The starting design was a 121-residue nanobody against SufU, a bacterial zinc-dependent sulfurtransferase. All structures and binding outcomes described here were computed, not measured.

Target sequence: MSGDELRDLYQDVIIDHGKRPRNFRKLEDATHTAEGFNPLCGDQLRIYIKLAGGVIEDIGFQGVGCAISQASASLMTLAVKGKKPEEALALFARVHTLLTEGPNARVVPAELGKLAVLSGVWEFPVRVKCATLAWHTLRSALEGSDAQVSTE

Starting nanobody: QVQLQESGGGVVGPGGSLRLACAFSGRTSFIVQFAWFRQTPGEERDFVAAILHLSPDTSYGDFVEGRFTITRDNAKNTVNLQMNFLKPEDTADYYCAADDASGRTGDYDYWGQGTQVTVSS

Modelled complex:
Amino acid sequence: MSGDELRDLYQDVIIDHGKRPRNFRKLEDATHTAEGFNPLCGDQLRIYIKLAGGVIEDIGFQGVGCAISQASASLMTLAVKGKKPEEALALFARVHTLLTEGPNARVVPAELGKLAVLSGVWEFPVRVKCATLAWHTLRSALEGSDAQVSTE
Amino acid sequence: QVQLQESGGGVVGPGGSLRLACAFSGRTSFIVQFAWFRQTPGEERDFVAAILHLSPDTSYGDFVEGRFTITRDNAKNTVNLQMNFLKPEDTADYYCAADDASGRTGDYDYWGQGTQVTVSS
Repeated sequence: MSGDELRDLYQDVIIDHGKRPRNFRKLEDATHTAEGFNPLCGDQLRIYIKLAGGVIEDIGFQGVGCAISQASASLMTLAVKGKKPEEALALFARVHTLLTEGPNARVVPAELGKLAVLSGVWEFPVRVKCATLAWHTLRSALEGSDAQVSTE
Repeated sequence: QVQLQESGGGVVGPGGSLRLACAFSGRTSFIVQFAWFRQTPGEERDFVAAILHLSPDTSYGDFVEGRFTITRDNAKNTVNLQMNFLKPEDTADYYCAADDASGRTGDYDYWGQGTQVTVSS
């Protein structure tokens, strides 16, 4: 029962954020940018960050890809806006563990806010790279790299 | 829309216990988690505890130090906070909140009116 409900929530969230992605826009005043590419699904994503006063003051993204990569990027932008870069990267480490280690992950989902729904991705293991692309791209942008990153 | 209503606040001596309840109603299909926050006048809200809507997973603010327990009662549609070993610094307004995955910000989307807890020496 509860496993079915979590899967349904995950799927509904993917649909909502895939169809109506939050912060889906270019920032003309971005201070940091990066591109990410997932060859498996053909996902392509660009992230724009305005880092000001030591925090991620604004963030946006553009791109094409599967609903999971779009929804993950949408959720990521909500989670990191207003955070310091080190806080955003710490959050990425926990999300990455959740997404890649599956049910055995040593992550407390209740610490992840809205991102806890991403635990549903392990019902679809081929989609894990789609779910992580936005976060790898975020890290690349914050580290000052303009190089394209790949989930391969 | 989700509606949240807190109850159970009151006055208690140091070392005492209180149990707060948050009744929730409305459309909960996108709710990821429920949480308790607290606020002293003039300060920012402090995170107290959270529990996932669809699993027993919980998290706690550092200041809790094992003294509080958050639980969810599906039969009564409540999220409860058992507070033990209360200290004067636990005096605050306590708020229930719900985190909606369909929301457009990273903040909690729904908030109750609050219930006052006073720990008097």

Numbering is sequential along each chain, not an antibody scheme. The binder's CDR1 and CDR2 loops rested against the target helix spanning Glu5 to His17, and CDR2 also reached target Pro109. CDR3 made backbone hydrogen bonds to target His17, Arg22 and Lys114, plus salt bridges to that lysine.

## Trial 1: Positions 30 and 52

The substitutions p.Phe30Trp and p.Leu52Ile enlarged a ring lying against target Asp12 and Val13 and reshaped a side chain on target Pro109. The modelled interface deteriorated sharply, leaving no reliable pose. Tryptophan may have been too bulky, though neither change was tested alone.

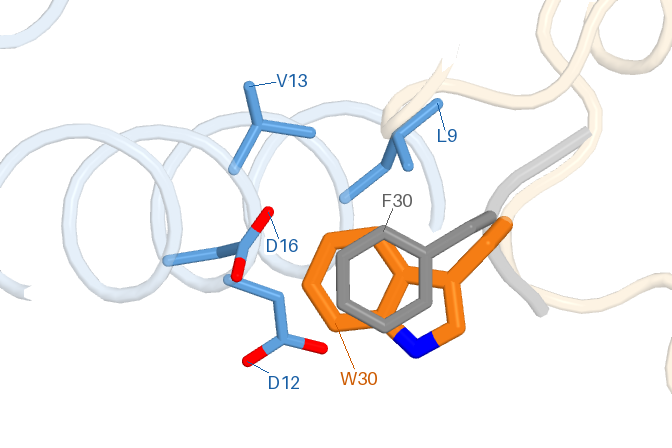
Binder p.Phe30Trp overlaid on the earlier pose, with the old side chain gray, the new one orange and target Leu9, Asp12, Val13 and Asp16 blue. Each close-up shows one of several predicted models, with close polar atoms joined by dashes; only those that persist from model to model count as bonds in the text.

## Trial 2: Positions 52, 57 and 58

This trial combined p.Leu52Ile, p.Asp57Asn and p.Thr58Lys. The leucine and aspartate had touched target Pro109, while the threonine had no steady partner. The modelled interface improved, making this the best design so far.

Binder Ile52 stayed on target Pro109, which Lys58 grazed, and Asn57 met target Val107. Binder Gln33 gained a hydrogen bond to the target's Gly113 backbone. A better fit around the nonpolar valine and proline may explain the gain.

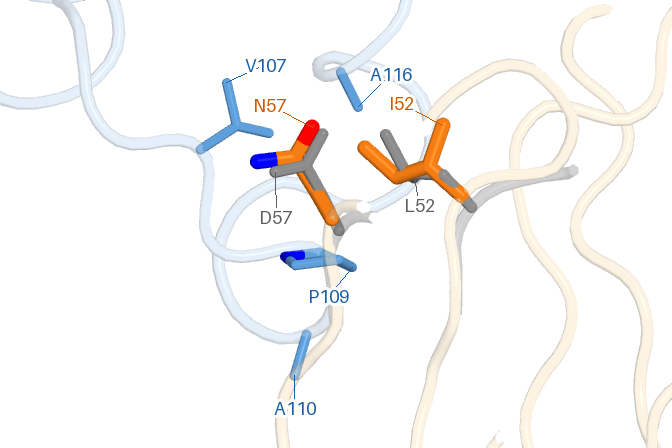
Binder p.Leu52Ile and p.Asp57Asn with target Val107 and Pro109.

## Trial 3: Positions 30 and 99

Next, p.Phe30Trp, facing target Asp12 and Val13, was paired with p.Asp99Gln, where the aspartate had held target Lys114 by a salt bridge and hydrogen bond. The pair was predicted to weaken binding greatly, and the binder's placement became uncertain. Appearing in a second setback made tryptophan the likelier cause.

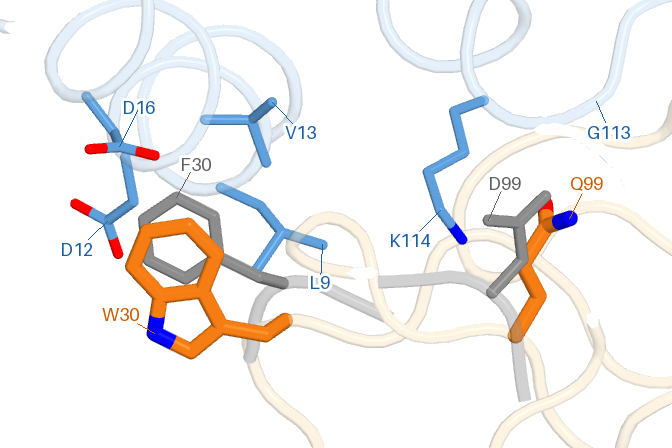
Binder p.Phe30Trp and p.Asp99Gln with target Asp12, Val13 and Lys114.

## Trial 4: Positions 103, 104 and 107

CDR3 received p.Gly103Phe, p.Arg104Leu and p.Asp107Glu. The glycine and aspartate had made backbone hydrogen bonds to target Arg22 and Lys114, respectively, and the arginine had lain against Arg22. The modelled interface deteriorated badly, with no dependable pose. Glycine allows backbone shapes that phenylalanine resists, so the loop may have been distorted.

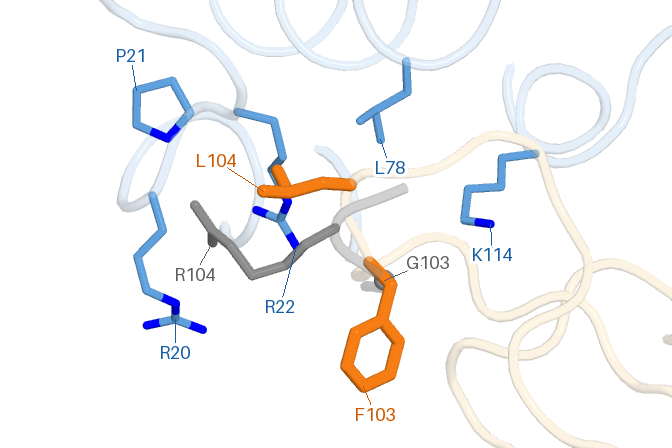
Binder p.Arg104Leu and p.Gly103Phe overlaid on the earlier pose, with target Arg20, Arg22 and Leu78.

## Trial 5: Positions 57 and 101

Here p.Asn57Arg replaced a residue touching target Val107, and p.Ala101Gly trimmed one that sat on target Val13 and made a backbone hydrogen bond to His17. Predicted binding weakened greatly, and no convincing pose emerged. Losing the methyl group could have loosened CDR3, or arginine could have crowded its site.

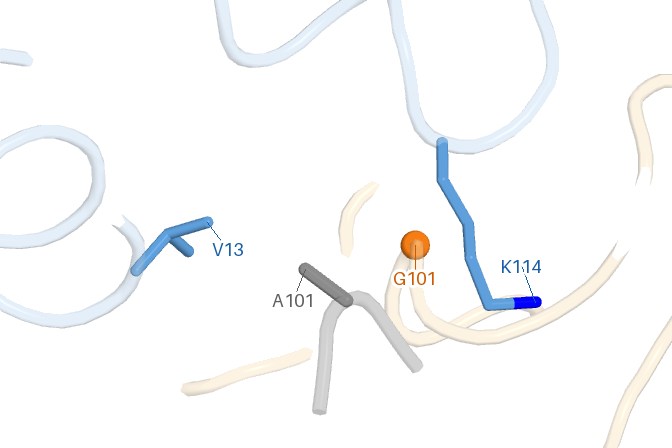
Binder p.Ala101Gly overlaid on the earlier pose, with target Val13 and Lys114.

## Trial 6: Positions 59 and 106

The substitutions were p.Ser59Ile and p.Gly106Gln. The serine had hydrogen-bonded to the target's Ala110 backbone, and the glycine had brushed target Leu78 and Lys114. A steep deterioration of the modelled interface followed, leaving the pose unresolved. Isoleucine lacks serine's hydroxyl and glutamine needs more room than glycine; either might have mattered.

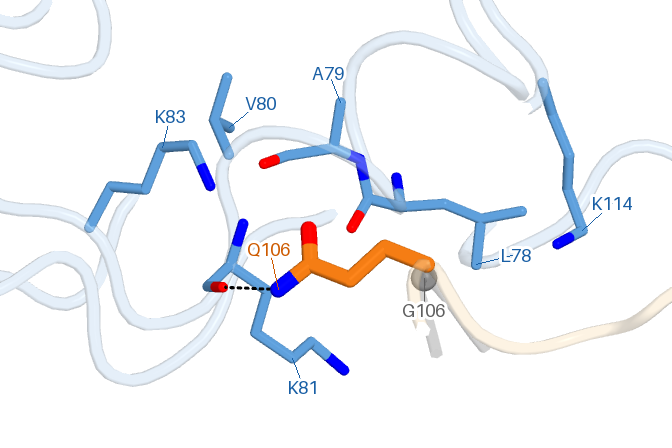
Binder p.Gly106Gln with target Leu78, Ala79 and Lys114.

## Trial 7: Positions 99 and 104

With p.Asp99Asn and p.Arg104Asn, the binder gave up two charges, one paired with target Lys114 and one beside the like-charged target Arg22. Predicted binding was essentially unchanged, and neither substitution was kept.

Binder Asn99 rested against target Lys114, while Asn104 hydrogen-bonded to target Arg22. A backbone bond to the lysine shifted from binder Asp107 to Asp100. Relief from repulsion may have offset the lost salt bridge.

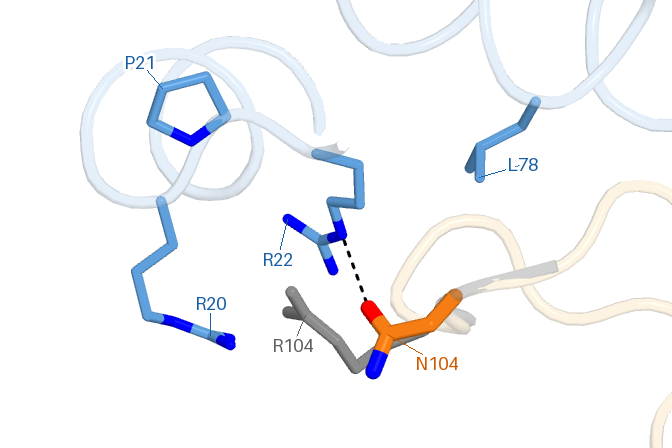
Binder p.Arg104Asn with target Arg20, Pro21 and Arg22.

## Trial 8: Positions 29, 32 and 102

Three rings arrived through p.Ser29Phe, p.Val32Phe and p.Ser102His. The old residues had, respectively, skimmed target Leu9, nestled against Ala116 and Val117, and made a backbone hydrogen bond to Arg22. The set was predicted to weaken binding severely. No trustworthy pose remained, perhaps because the rings needed more space than was available.

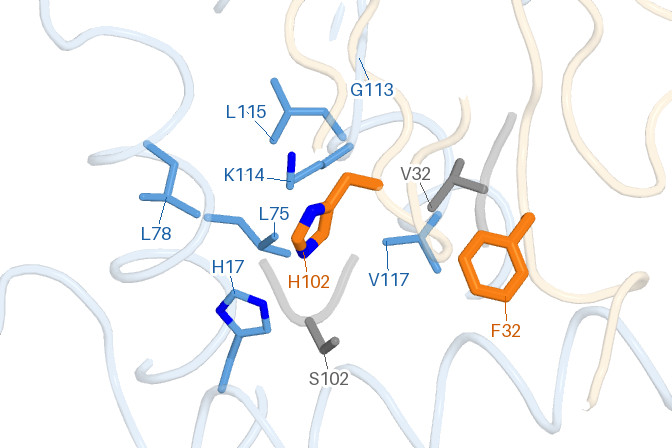
Binder p.Val32Phe and p.Ser102His overlaid on the earlier pose, with target His17, Lys114 and Val117.

## Trial 9: Positions 54 and 104

This trial joined p.Leu54Lys, at a leucine touching target Glu5, Leu6 and Leu9, with p.Arg104Asp, at the arginine beside target Arg22. The pair was predicted to strengthen binding and was carried forward.

Binder Lys54 lay against target Glu5, and Asp104 formed salt bridges with target Arg20 and Arg22. Both new side chains faced opposite charges, a plausible source of the gain, although their shares could not be separated.

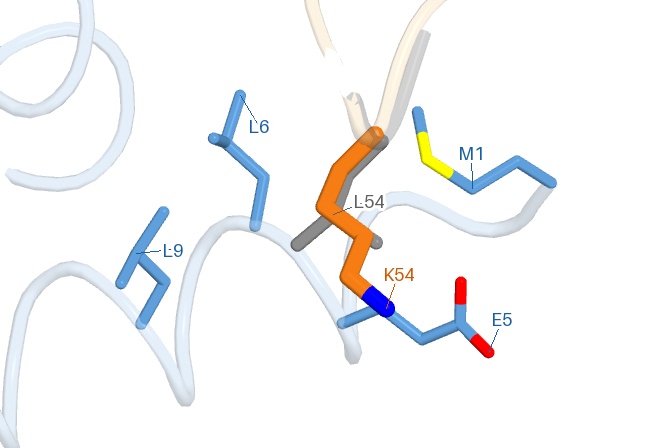
Binder p.Leu54Lys with target Glu5, Leu6 and Leu9.

## Trial 10: Positions 57 and 99

The substitutions were p.Asn57Asp and p.Asp99Met. By then the asparagine only grazed target Val107 and Pro109, while the aspartate still formed its salt bridge with target Lys114. The modelled interface improved, and both joined the best design so far.

Binder Asp57 settled against target Val107, and Met99 against target Gly113 and Lys114. Binder Val32, Gln33 and Asp100 also gained contacts with that glycine-lysine pair. Lysine's long hydrocarbon stem can suit a nonpolar partner, so packing may have outweighed the lost charge pair.

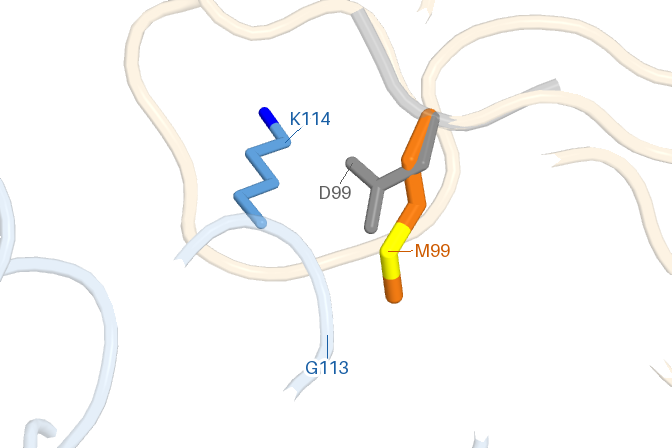
Binder p.Asp99Met with target Gly113 and Lys114.

## Trial 11: Positions 53 and 109

Here p.His53Tyr changed a residue without a steady target contact, and p.Asp109Glu lengthened an acid paired with target Lys114. Predicted binding held about level, so neither was retained. Binder Tyr53 found no lasting partner and Glu109 preserved the salt bridge, which probably explained the tie despite some contact changes elsewhere.

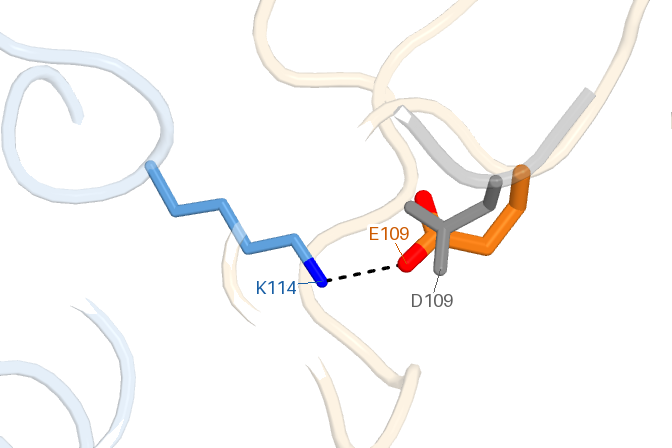
Binder p.Asp109Glu with target Lys114.

## Trial 12: Positions 33, 52 and 103

This trial combined p.Gln33Glu, p.Ile52Ser and p.Gly103His. The glutamine had hydrogen-bonded to the target backbone at Pro109 and Gly113, the isoleucine had covered target Val107 and Pro109, and the glycine had bonded to target Arg22. The modelled interface deteriorated greatly.

Binder Glu33 bonded to the target's Ala110 backbone instead, Ser52 hardly reached the nonpolar patch, and His103 made its backbone bond to target Lys114. Thinner packing and rearranged hydrogen bonds may both have contributed.

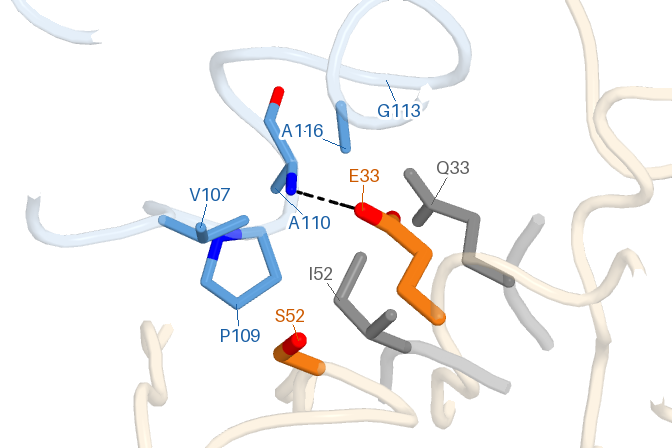
Binder p.Gln33Glu and p.Ile52Ser with target Val107, Pro109, Ala110 and Gly113.

## Trial 13: Positions 53 and 58

Next came p.His53Tyr with p.Lys58Thr. The histidine had no regular partner, and the lysine only brushed target Pro109. Little changed in predicted binding, and the best design so far stood. Binder Tyr53 and Thr58 were just as loosely engaged, suggesting that both positions were peripheral.

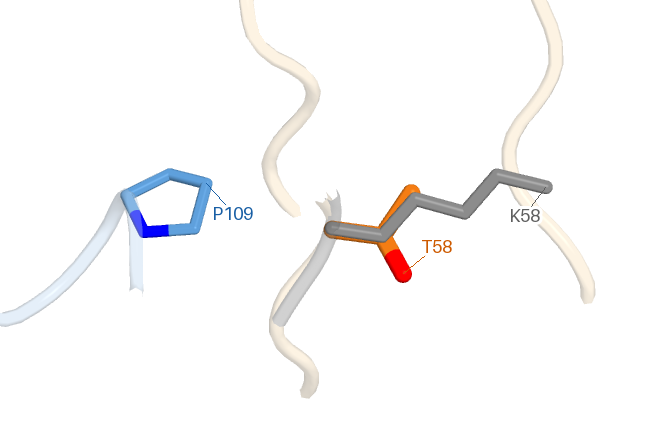
Binder p.Lys58Thr with target Pro109.

## Trial 14: Positions 59 and 106

The substitutions p.Ser59Tyr and p.Gly106Phe replaced the serine bonded to target Ala110 and the glycine near target Leu78 and Lys114. They were predicted to weaken binding drastically, and the binder could not be placed reliably. As in trial 6, at least one position seemed to need a small residue.

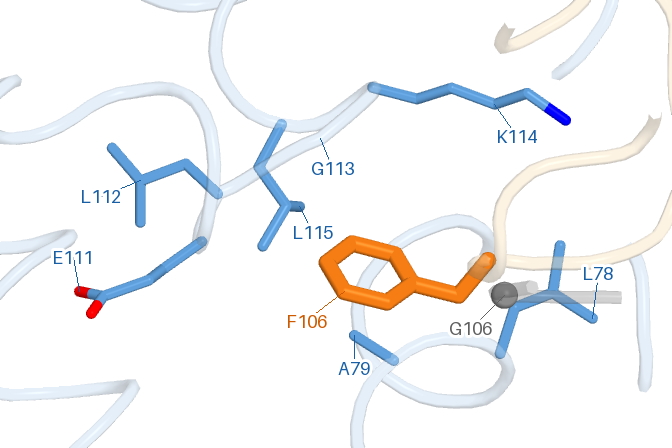
Binder p.Gly106Phe with target Leu78, Gly113 and Lys114.

## Trial 15: Positions 57, 102 and 103

Here p.Asp57Ser altered a contact with target Val107, while p.Ser102Asp and p.Gly103Ser changed residues making backbone hydrogen bonds to target Arg22. The modelled interface deteriorated severely, with no credible pose to explain why. Possibly the CDR3 turn depended on its glycine.

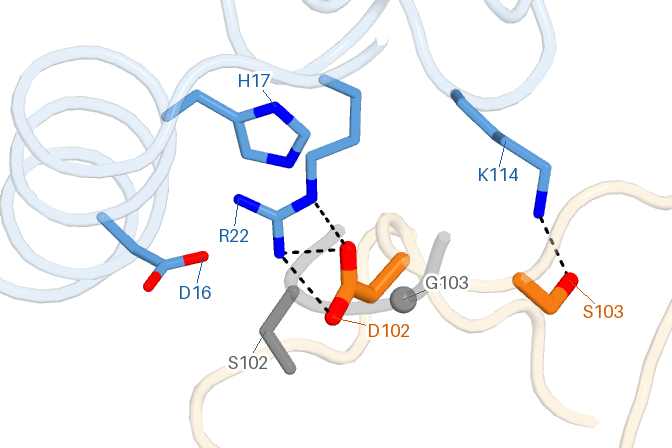
Binder p.Ser102Asp and p.Gly103Ser with target Asp16, His17, Arg22 and Lys114.

## What the predictions favored

The best design overall came from trial 10, with a confidently modelled interface and far better predicted binding than the start. It carried p.Leu52Ile, p.Leu54Lys, p.Thr58Lys, p.Asp99Met and p.Arg104Asp, with position 57 back at aspartate.

Final nanobody: QVQLQESGGGVVGPGGSLRLACAFSGRTSFIVQFAWFRQTPGEERDFVAAIIHKSPDKSYGDFVEGRFTITRDNAKNTVNLQMNFLKPEDTADYYCAAMDASGDTGDYDYWGQGTQVTVSS

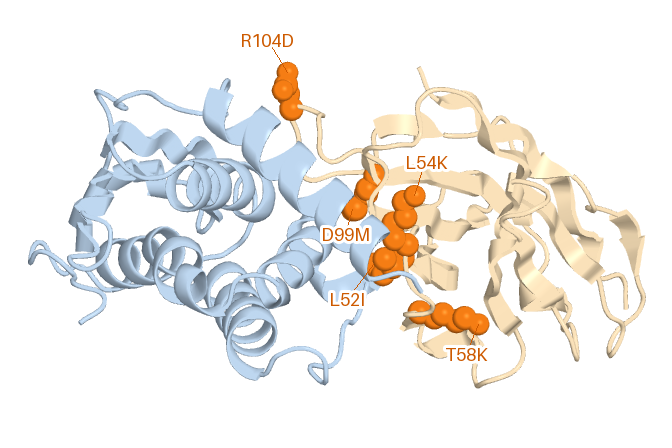
The final complex, with the target pale blue, the binder pale orange and side chains differing from the start as orange spheres.

The predictions favored a CDR3 whose backbone bonded to target His17, Arg22 and Lys114. It did best with an acid at binder position 104 facing the target's arginines, methionine at 99 along Lys114, and either aspartate or glutamate at 109 meeting that lysine's charge. Elsewhere, the favored binder placed Phe30 on the helix, Lys54 by target Glu5, nonpolar Ile52 over target Val107 and Pro109, and polar Gln33 and Ser59 against the target backbone.

Because substitutions always came in groups, individual preferences remained inferences. Still, the predictions favored keeping binder Ala101, Ser102, Gly103 and Gly106, and avoiding extra bulk at positions 30, 32 and 59.